# Fitting a minibinder to a dehydrogenase E1 domain

How do you cover a greasy surface that has polar groups scattered through it? That is the problem posed by this bacterial dehydrogenase E1 component domain-containing protein, whose helices present aliphatic and aromatic side chains alongside charged ones.

Target sequence: MKLNPISLFRTMTRMRAFDEACLEGVQTFEIHGELHTGIGQEAIGVALAQSLTPNDAVVSTHRNHFHALAKGVPPRALMAEIFEKETGLCRGRGGHMHPFDPEHHFSATGIVGASLPVALGYAYKFKMMGLPHIAVGICGDGATNHGTFHECLNMAAAWSLPLVCLVENNEYAISVRFRDVTATPTIAERASAYGITGRRVDGTDVEAVTLAFAETARHTRKGGGPSLLEATCYRFRGHYEGDHDNYRERAEKQRMRVEMDPILRYRRELLEHGAATEAELDAIGAKAREEMTAMLADVRADAMPDPAGAMDYVFAEVM

Starting binder, 63 residues: SIYYILMYMIQGFLLDNYNYDNGGELYAKAQQLADELYELYYNDGDDEELIKKFEEIMEELLF

Backbone model:
Amino acid sequence: MKLNPISLFRTMTRMRAFDEACLEGVQTFEIHGELHTGIGQEAIGVALAQSLTPNDAVVSTHRNHFHALAKGVPPRALMAEIFEKETGLCRGRGGHMHPFDPEHHFSATGIVGASLPVALGYAYKFKMMGLPHIAVGICGDGATNHGTFHECLNMAAAWSLPLVCLVENNEYAISVRFRDVTATPTIAERASAYGITGRRVDGTDVEAVTLAFAETARHTRKGGGPSLLEATCYRFRGHYEGDHDNYRERAEKQRMRVEMDPILRYRRELLEHGAATEAELDAIGAKAREEMTAMLADVRADAMPDPAGAMDYVFAEVM
Amino acid sequence: SIYYILMYMIQGFLLDNYNYDNGGELYAKAQQLADELYELYYNDGDDEELIKKFEEIMEELLF
Repeated sequence: MKLNPISLFRTMTRMRAFDEACLEGVQTFEIHGELHTGIGQEAIGVALAQSLTPNDAVVSTHRNHFHALAKGVPPRALMAEIFEKETGLCRGRGGHMHPFDPEHHFSATGIVGASLPVALGYAYKFKMMGLPHIAVGICGDGATNHGTFHECLNMAAAWSLPLVCLVENNEYAISVRFRDVTATPTIAERASAYGITGRRVDGTDVEAVTLAFAETARHTRKGGGPSLLEATCYRFRGHYEGDHDNYRERAEKQRMRVEMDPILRYRRELLEHGAATEAELDAIGAKAREEMTAMLADVRADAMPDPAGAMDYVFAEVM
Repeated sequence: SIYYILMYMIQGFLLDNYNYDNGGELYAKAQQLADELYELYYNDGDDEELIKKFEEIMEELLF
């Protein structure tokens, strides 16, 4: 696989700009509840975008924006769904928690541990029909200690299903609690219990995670059975619950945000190796922000769903 | 129980075949078949019986 550094950087900046635009809607109360952005995890989203085909399936979590964008879900329709507009993917009925796009084989669930068994359903279909597609089930490190995680990987292995389990592990924010409830040093090591391929990669290094995912996807697509990919990352959630931060703790956290930001990290690499100028990279970022600002203005003007349209069900549950 | 996982797998299949048209016959058929899986689970069907029923359901849905 040959990587295009400018394209990788651009894709990450567009994903960042998308989520930053959506956060404006939280501040203005246009988006209800807690918006779960992917800020800090853009490199993982790029890895998906580089290797998945239009017919591959993705089942994501409540933190789903970049996975949807990676699958080709139209950004305008995704943003409109997050803002609960009639023009959204699910006519505004799914909101920011449950975007669903059957045309692009993308879905998300807010139920911890449910993404894997839903993805198994896609993988089962692909294998039974002899299709050359893969299903990616995405979860956070917290879901890896649910019984369903182990049961799904065992079933996938036993049936040799074309499943990639992608774990987004926020290793930097790993508290003593993660190590208190997890029996192995890495999640990737668990793959050996099922006789499947397991790999761990730095999910803030866009080239590394892109290459790791591409190899993982290729292996599973070619009949190698299910795979487990652990991508470490840093979540840029704002505030600590603690009663106080001293100056040293705040400085350390700010340093980690700079060092673990995949966009800032890749920017430094491109500049250091002479692959781009500051002006070129700044222009890419500015264009991404301009695009998403214009999109936000358009989405804000869209109509709200008609309350009488309760008959328009998103998931076709029996009426 | 493996019932939970099998039901989510059926859901994954239905999501990939989602259709807004009045042709909800697939969804009605899938709901009926899922109800049969639920009944087997409710009546203490073991994992082997549940898997066999699931395989029958999926074969019927995929025609």

Nothing here was measured: all structures and outcomes are computed. Each round tests a mutation in the binder against the incumbent, the best design so far.

## Round 1

Q: What happens on changing aspartate 16 to lysine? In helix 1, Asp16 hydrogen-bonds to the target's His105, packs against Tyr122 and forms a salt bridge with Lys125.

A: The variant ranks lower. Lys16 only grazes the target's Phe100, Pro102 and Tyr122, and a positive charge near Lys125 is probably unwelcome.

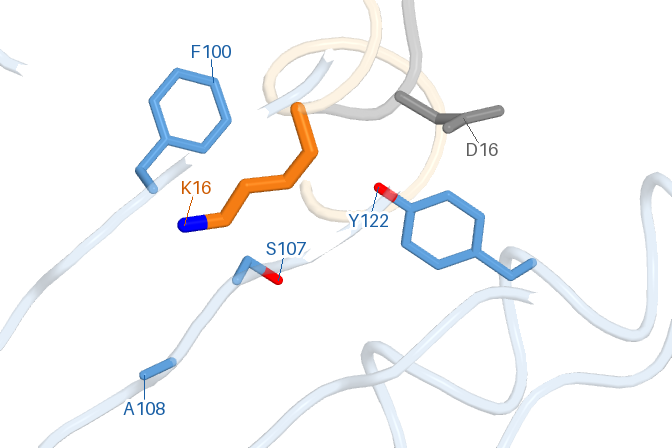
Aspartate 16 to lysine near Phe100 and Tyr122, with the old binder overlaid on the new pose; old side chains are gray, new ones orange and target residues blue. Here and below, any dashes link polar atoms that lie close in one sampled model; the text follows the consensus of the predictions, so the two can differ.

## Round 2

Q: What about tyrosine 4 to phenylalanine? This helix 1 residue has no steady target contact.

A: The ranking holds about level, and the incumbent stays. Phe4 makes no steady contact either, so the hydroxyl seems dispensable.

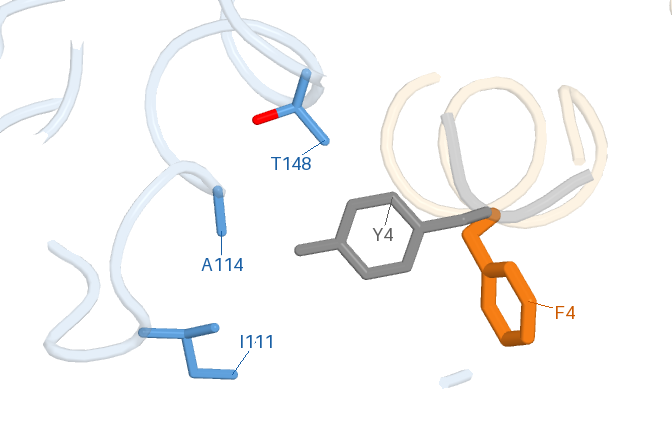
Tyrosine 4 to phenylalanine, with the target's Ile111, Ala114 and Thr148.

## Round 3

Q: Tyr20, in helix 1, just brushes the target's Leu89. How does tyrosine 20 to glutamate fare?

A: It ranks about the same and is dropped. Glu20 gains a salt bridge to the target's Arg91, but water may compete for such a peripheral pair.

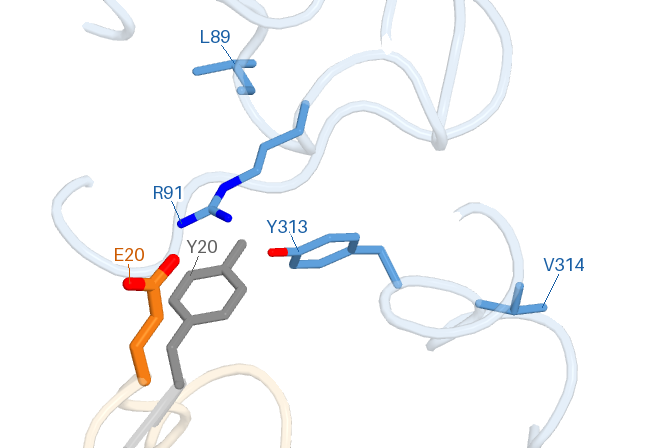
Tyrosine 20 to glutamate, with the target's Leu89 and Arg91.

## Round 4

Q: Met9, in helix 1, lies against the target's Leu120, Gly121 and Tyr124. What does methionine 9 to arginine do?

A: Predicted binding is far worse, and the binder cannot be placed reliably. The likely cost is burying a bulky, charged group in a nonpolar hollow.

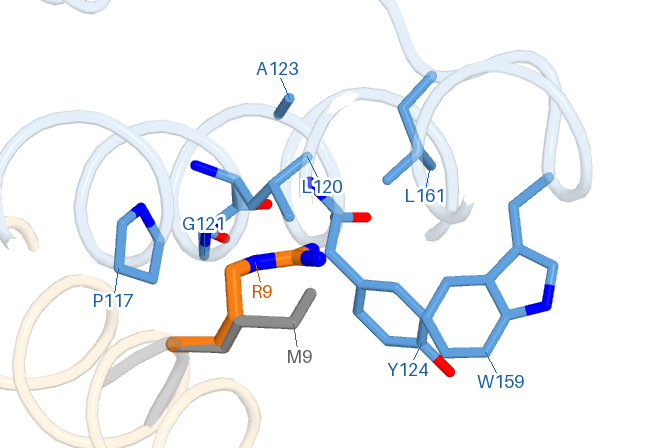
Methionine 9 to arginine, overlaid on the earlier pose, with the target's Leu120, Gly121 and Tyr124.

## Round 5

Q: And methionine 58 to glutamate? From helix 3, Met58 rests on the target's Tyr124.

A: This design ranks far lower, with no trustworthy binding geometry. Pressing a carboxylate against an aromatic ring probably strips away its water with little in return.

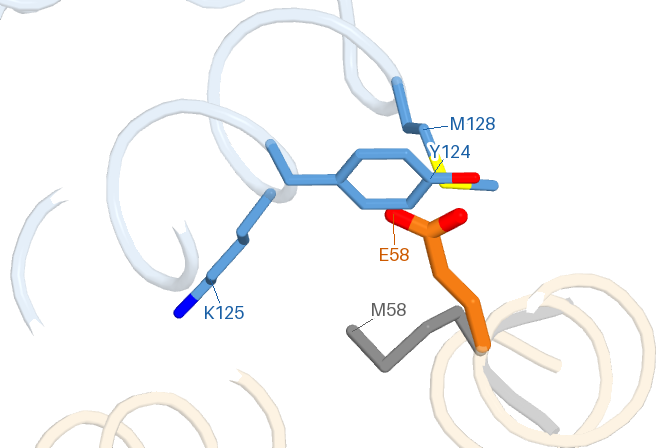
Methionine 58 to glutamate, overlaid on the earlier pose, with the target's Tyr124, Lys125 and Met128.

## Round 6

Q: Leu15, in helix 1, touches the target's Phe100 and Phe315. What comes of leucine 15 to isoleucine?

A: Predicted binding hardly changes, so leucine stays. Ile15 packs against the target's Ser107 and Tyr122 instead, apparently an even trade.

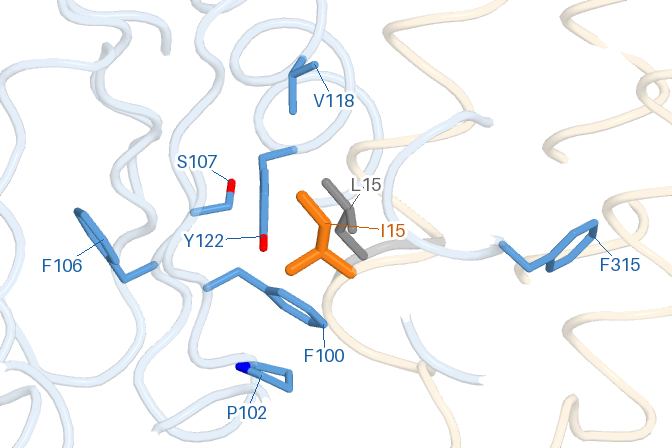
Leucine 15 to isoleucine, with the target's Phe100, Ser107, Tyr122 and Phe315.

## Round 7

Q: How about leucine 62 to isoleucine? Near the end of helix 3, Leu62 meets the target's Met128 and Met129.

A: The variant ranks higher and becomes the incumbent. Ile62 keeps both partners, while the binder's Asn19 now touches the target's Pro102. Isoleucine may fit the methionines more snugly, though the contacts alone do not explain the gain.

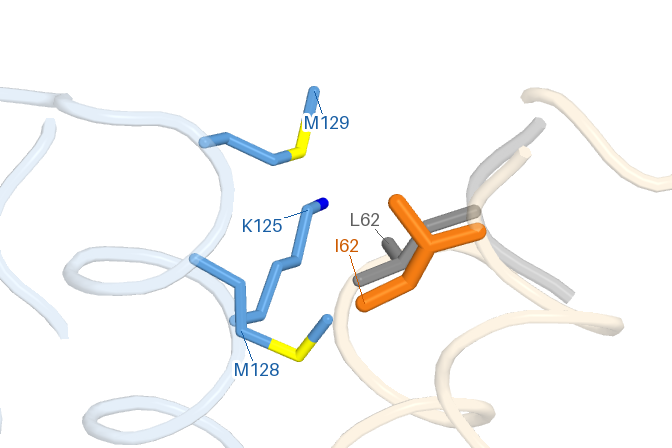
Leucine 62 to isoleucine, with the target's Met128 and Met129.

## Round 8

Q: With Asn19 of helix 1 against the target's Pro102, what does asparagine 19 to leucine bring?

A: It is predicted to bind better and is carried forward. Leu19 covers the target's Pro102 and Glu103, and a hydrocarbon side chain plausibly suits the proline ring better than an amide does. Elsewhere, new contacts include a hydrogen bond between the binder's Glu55 and the target's Trp159.

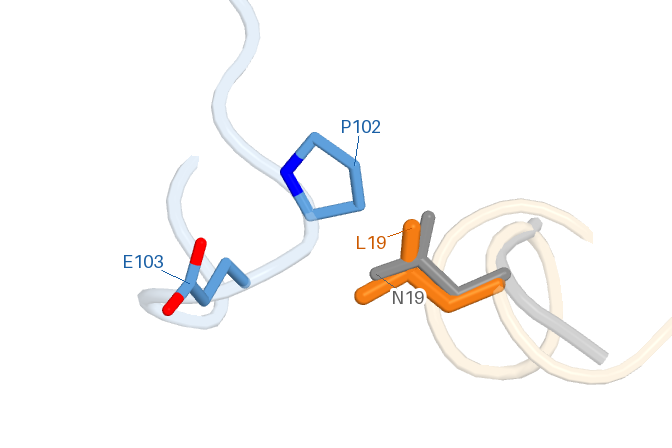
Asparagine 19 to leucine, with the target's Pro102 and Glu103.

## Round 9

Q: Asp16 still engages the target's His105, Tyr122 and Lys125. What follows from aspartate 16 to valine?

A: The design ranks far lower. Val16 packs against Tyr122 and Lys125 without the hydrogen bond or salt bridge. Valine branches close to the backbone, which may strain the helix or crowd this spot.

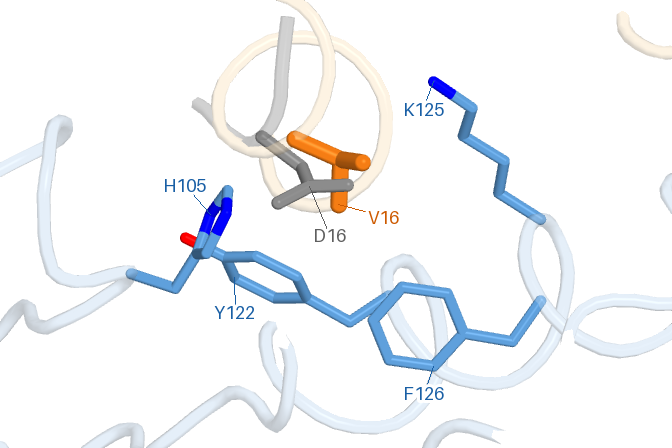
Aspartate 16 to valine, with the target's His105, Tyr122 and Lys125.

## Round 10

Q: Starting from those same Asp16 contacts, how does aspartate 16 to alanine compare?

A: It ranks about level with the incumbent, which stays. Ala16 touches the target's Tyr122 and makes a backbone hydrogen bond with Lys125. The salt bridge thus looks optional, suggesting that valine's shape and lysine's length or charge were the trouble.

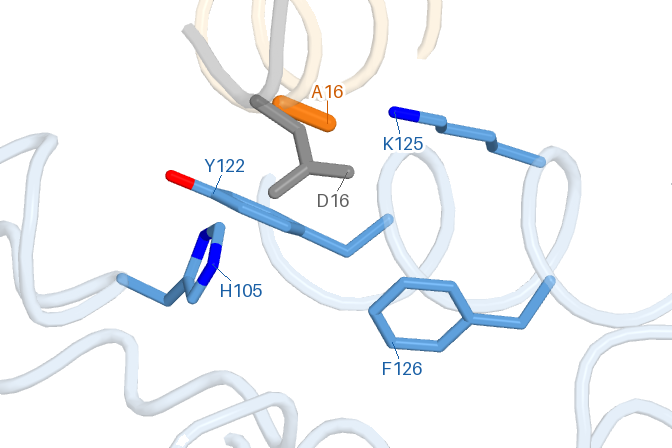
Aspartate 16 to alanine, with the target's His105, Tyr122 and Lys125.

## Round 11

Q: Tyr8, in helix 1, covers the target's Ala114, Pro117 and Val118. What is the effect of tyrosine 8 to leucine?

A: The ranking barely moves, and tyrosine is retained. Leu8 reaches the same residues, so this patch seems to need nonpolar bulk, aromatic or not.

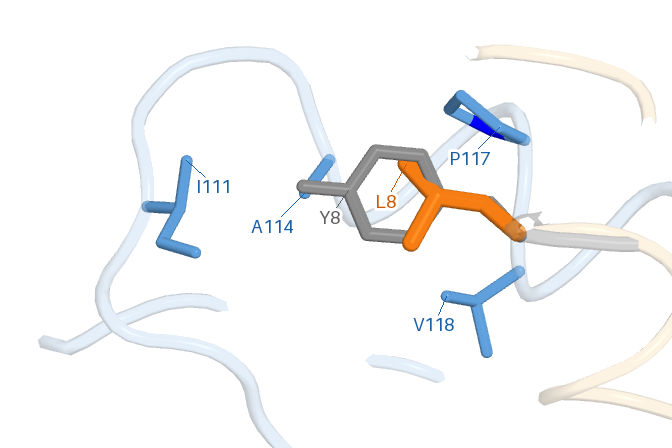
Tyrosine 8 to leucine, with the target's Ala114, Pro117 and Val118.

## Round 12

Q: In the incumbent, Leu15 contacts the target's Phe100, Tyr122 and Met319. What happens with leucine 15 to glutamine?

A: Predicted binding is better, making this the new incumbent. Gln15 still packs against Phe100 and Tyr122, and hydrogen-bonds to the target's Ser107 and Tyr122. Its amide probably satisfies polar groups that leucine and isoleucine can only cover.

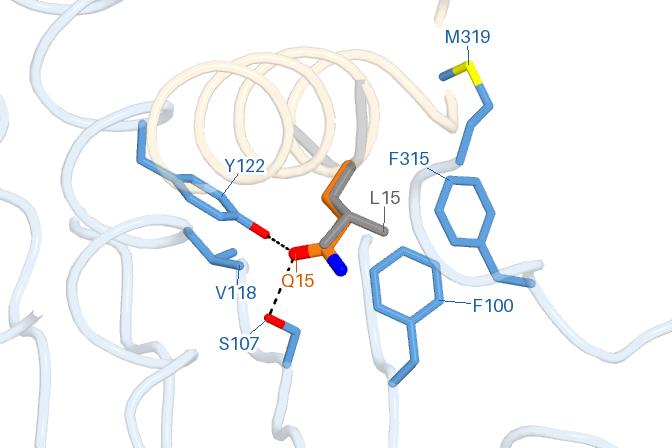
Leucine 15 to glutamine, with the target's Phe100, Ser107 and Tyr122.

## Round 13

Q: Next door in helix 1, Leu14 leans on the target's Phe315. How does leucine 14 to isoleucine do?

A: It ranks lower. Ile14 has no lasting target contact, perhaps because branching nearer the backbone leaves too little bulk within reach of the ring.

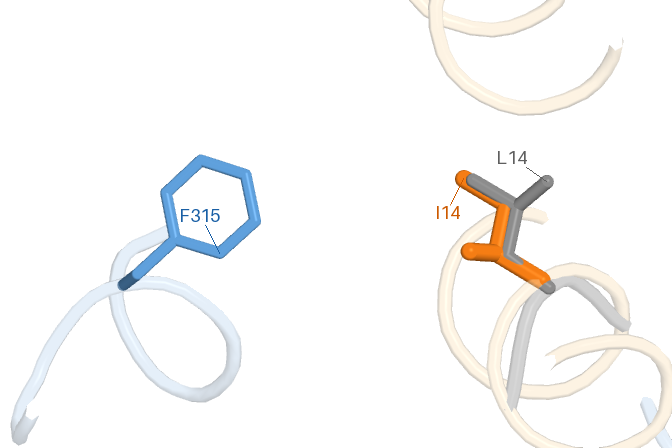
Leucine 14 to isoleucine, with the target's Phe315.

## Round 14

Q: Met58 still sits on the target's Tyr124. What about methionine 58 to histidine?

A: Predicted binding is about unchanged, and methionine stays. His58 packs against the target's Tyr124 and Met128, while other contacts come and go. A mostly neutral ring seems acceptable where glutamate's charge is not.

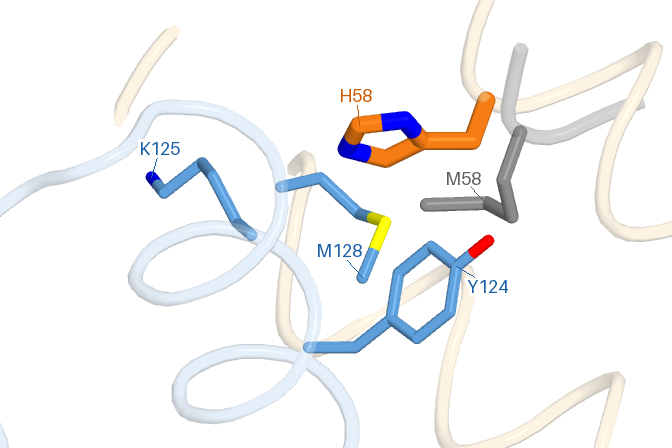
Methionine 58 to histidine, with the target's Tyr124 and Met128.

## What this target wants

The best design comes from round 12 and combines leucine 62 to isoleucine, asparagine 19 to leucine and leucine 15 to glutamine. It ranks far higher than the start, with a confidently predicted interface.

Final binder: SIYYILMYMIQGFLQDNYLYDNGGELYAKAQQLADELYELYYNDGDDEELIKKFEEIMEELIF

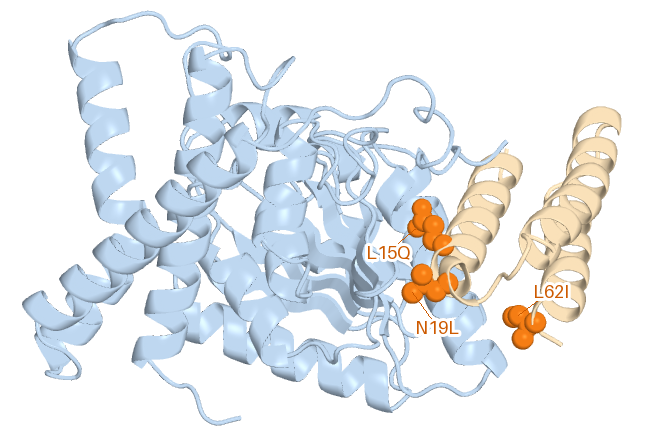
The final complex, with the target pale blue, the binder pale orange and side chains that differ from the start as orange spheres.

The predictions favor a nonpolar core against the target's helices: methionine at binder position 9, tyrosine or leucine at 8, methionine or histidine at 58, and isoleucine at 62. The binder's Ile2, Ile5, Phe13 and Phe54 also pack there, though they go untested.

Toward the target's loops and strands, the predictions favor leucines at binder positions 14 and 19, a hydrogen-bonding glutamine at 15, and aspartate or alanine at 16. Positions 4 and 20 seem to matter little. They argue against arginine at 9, glutamate at 58, lysine or valine at 16, and isoleucine at 14.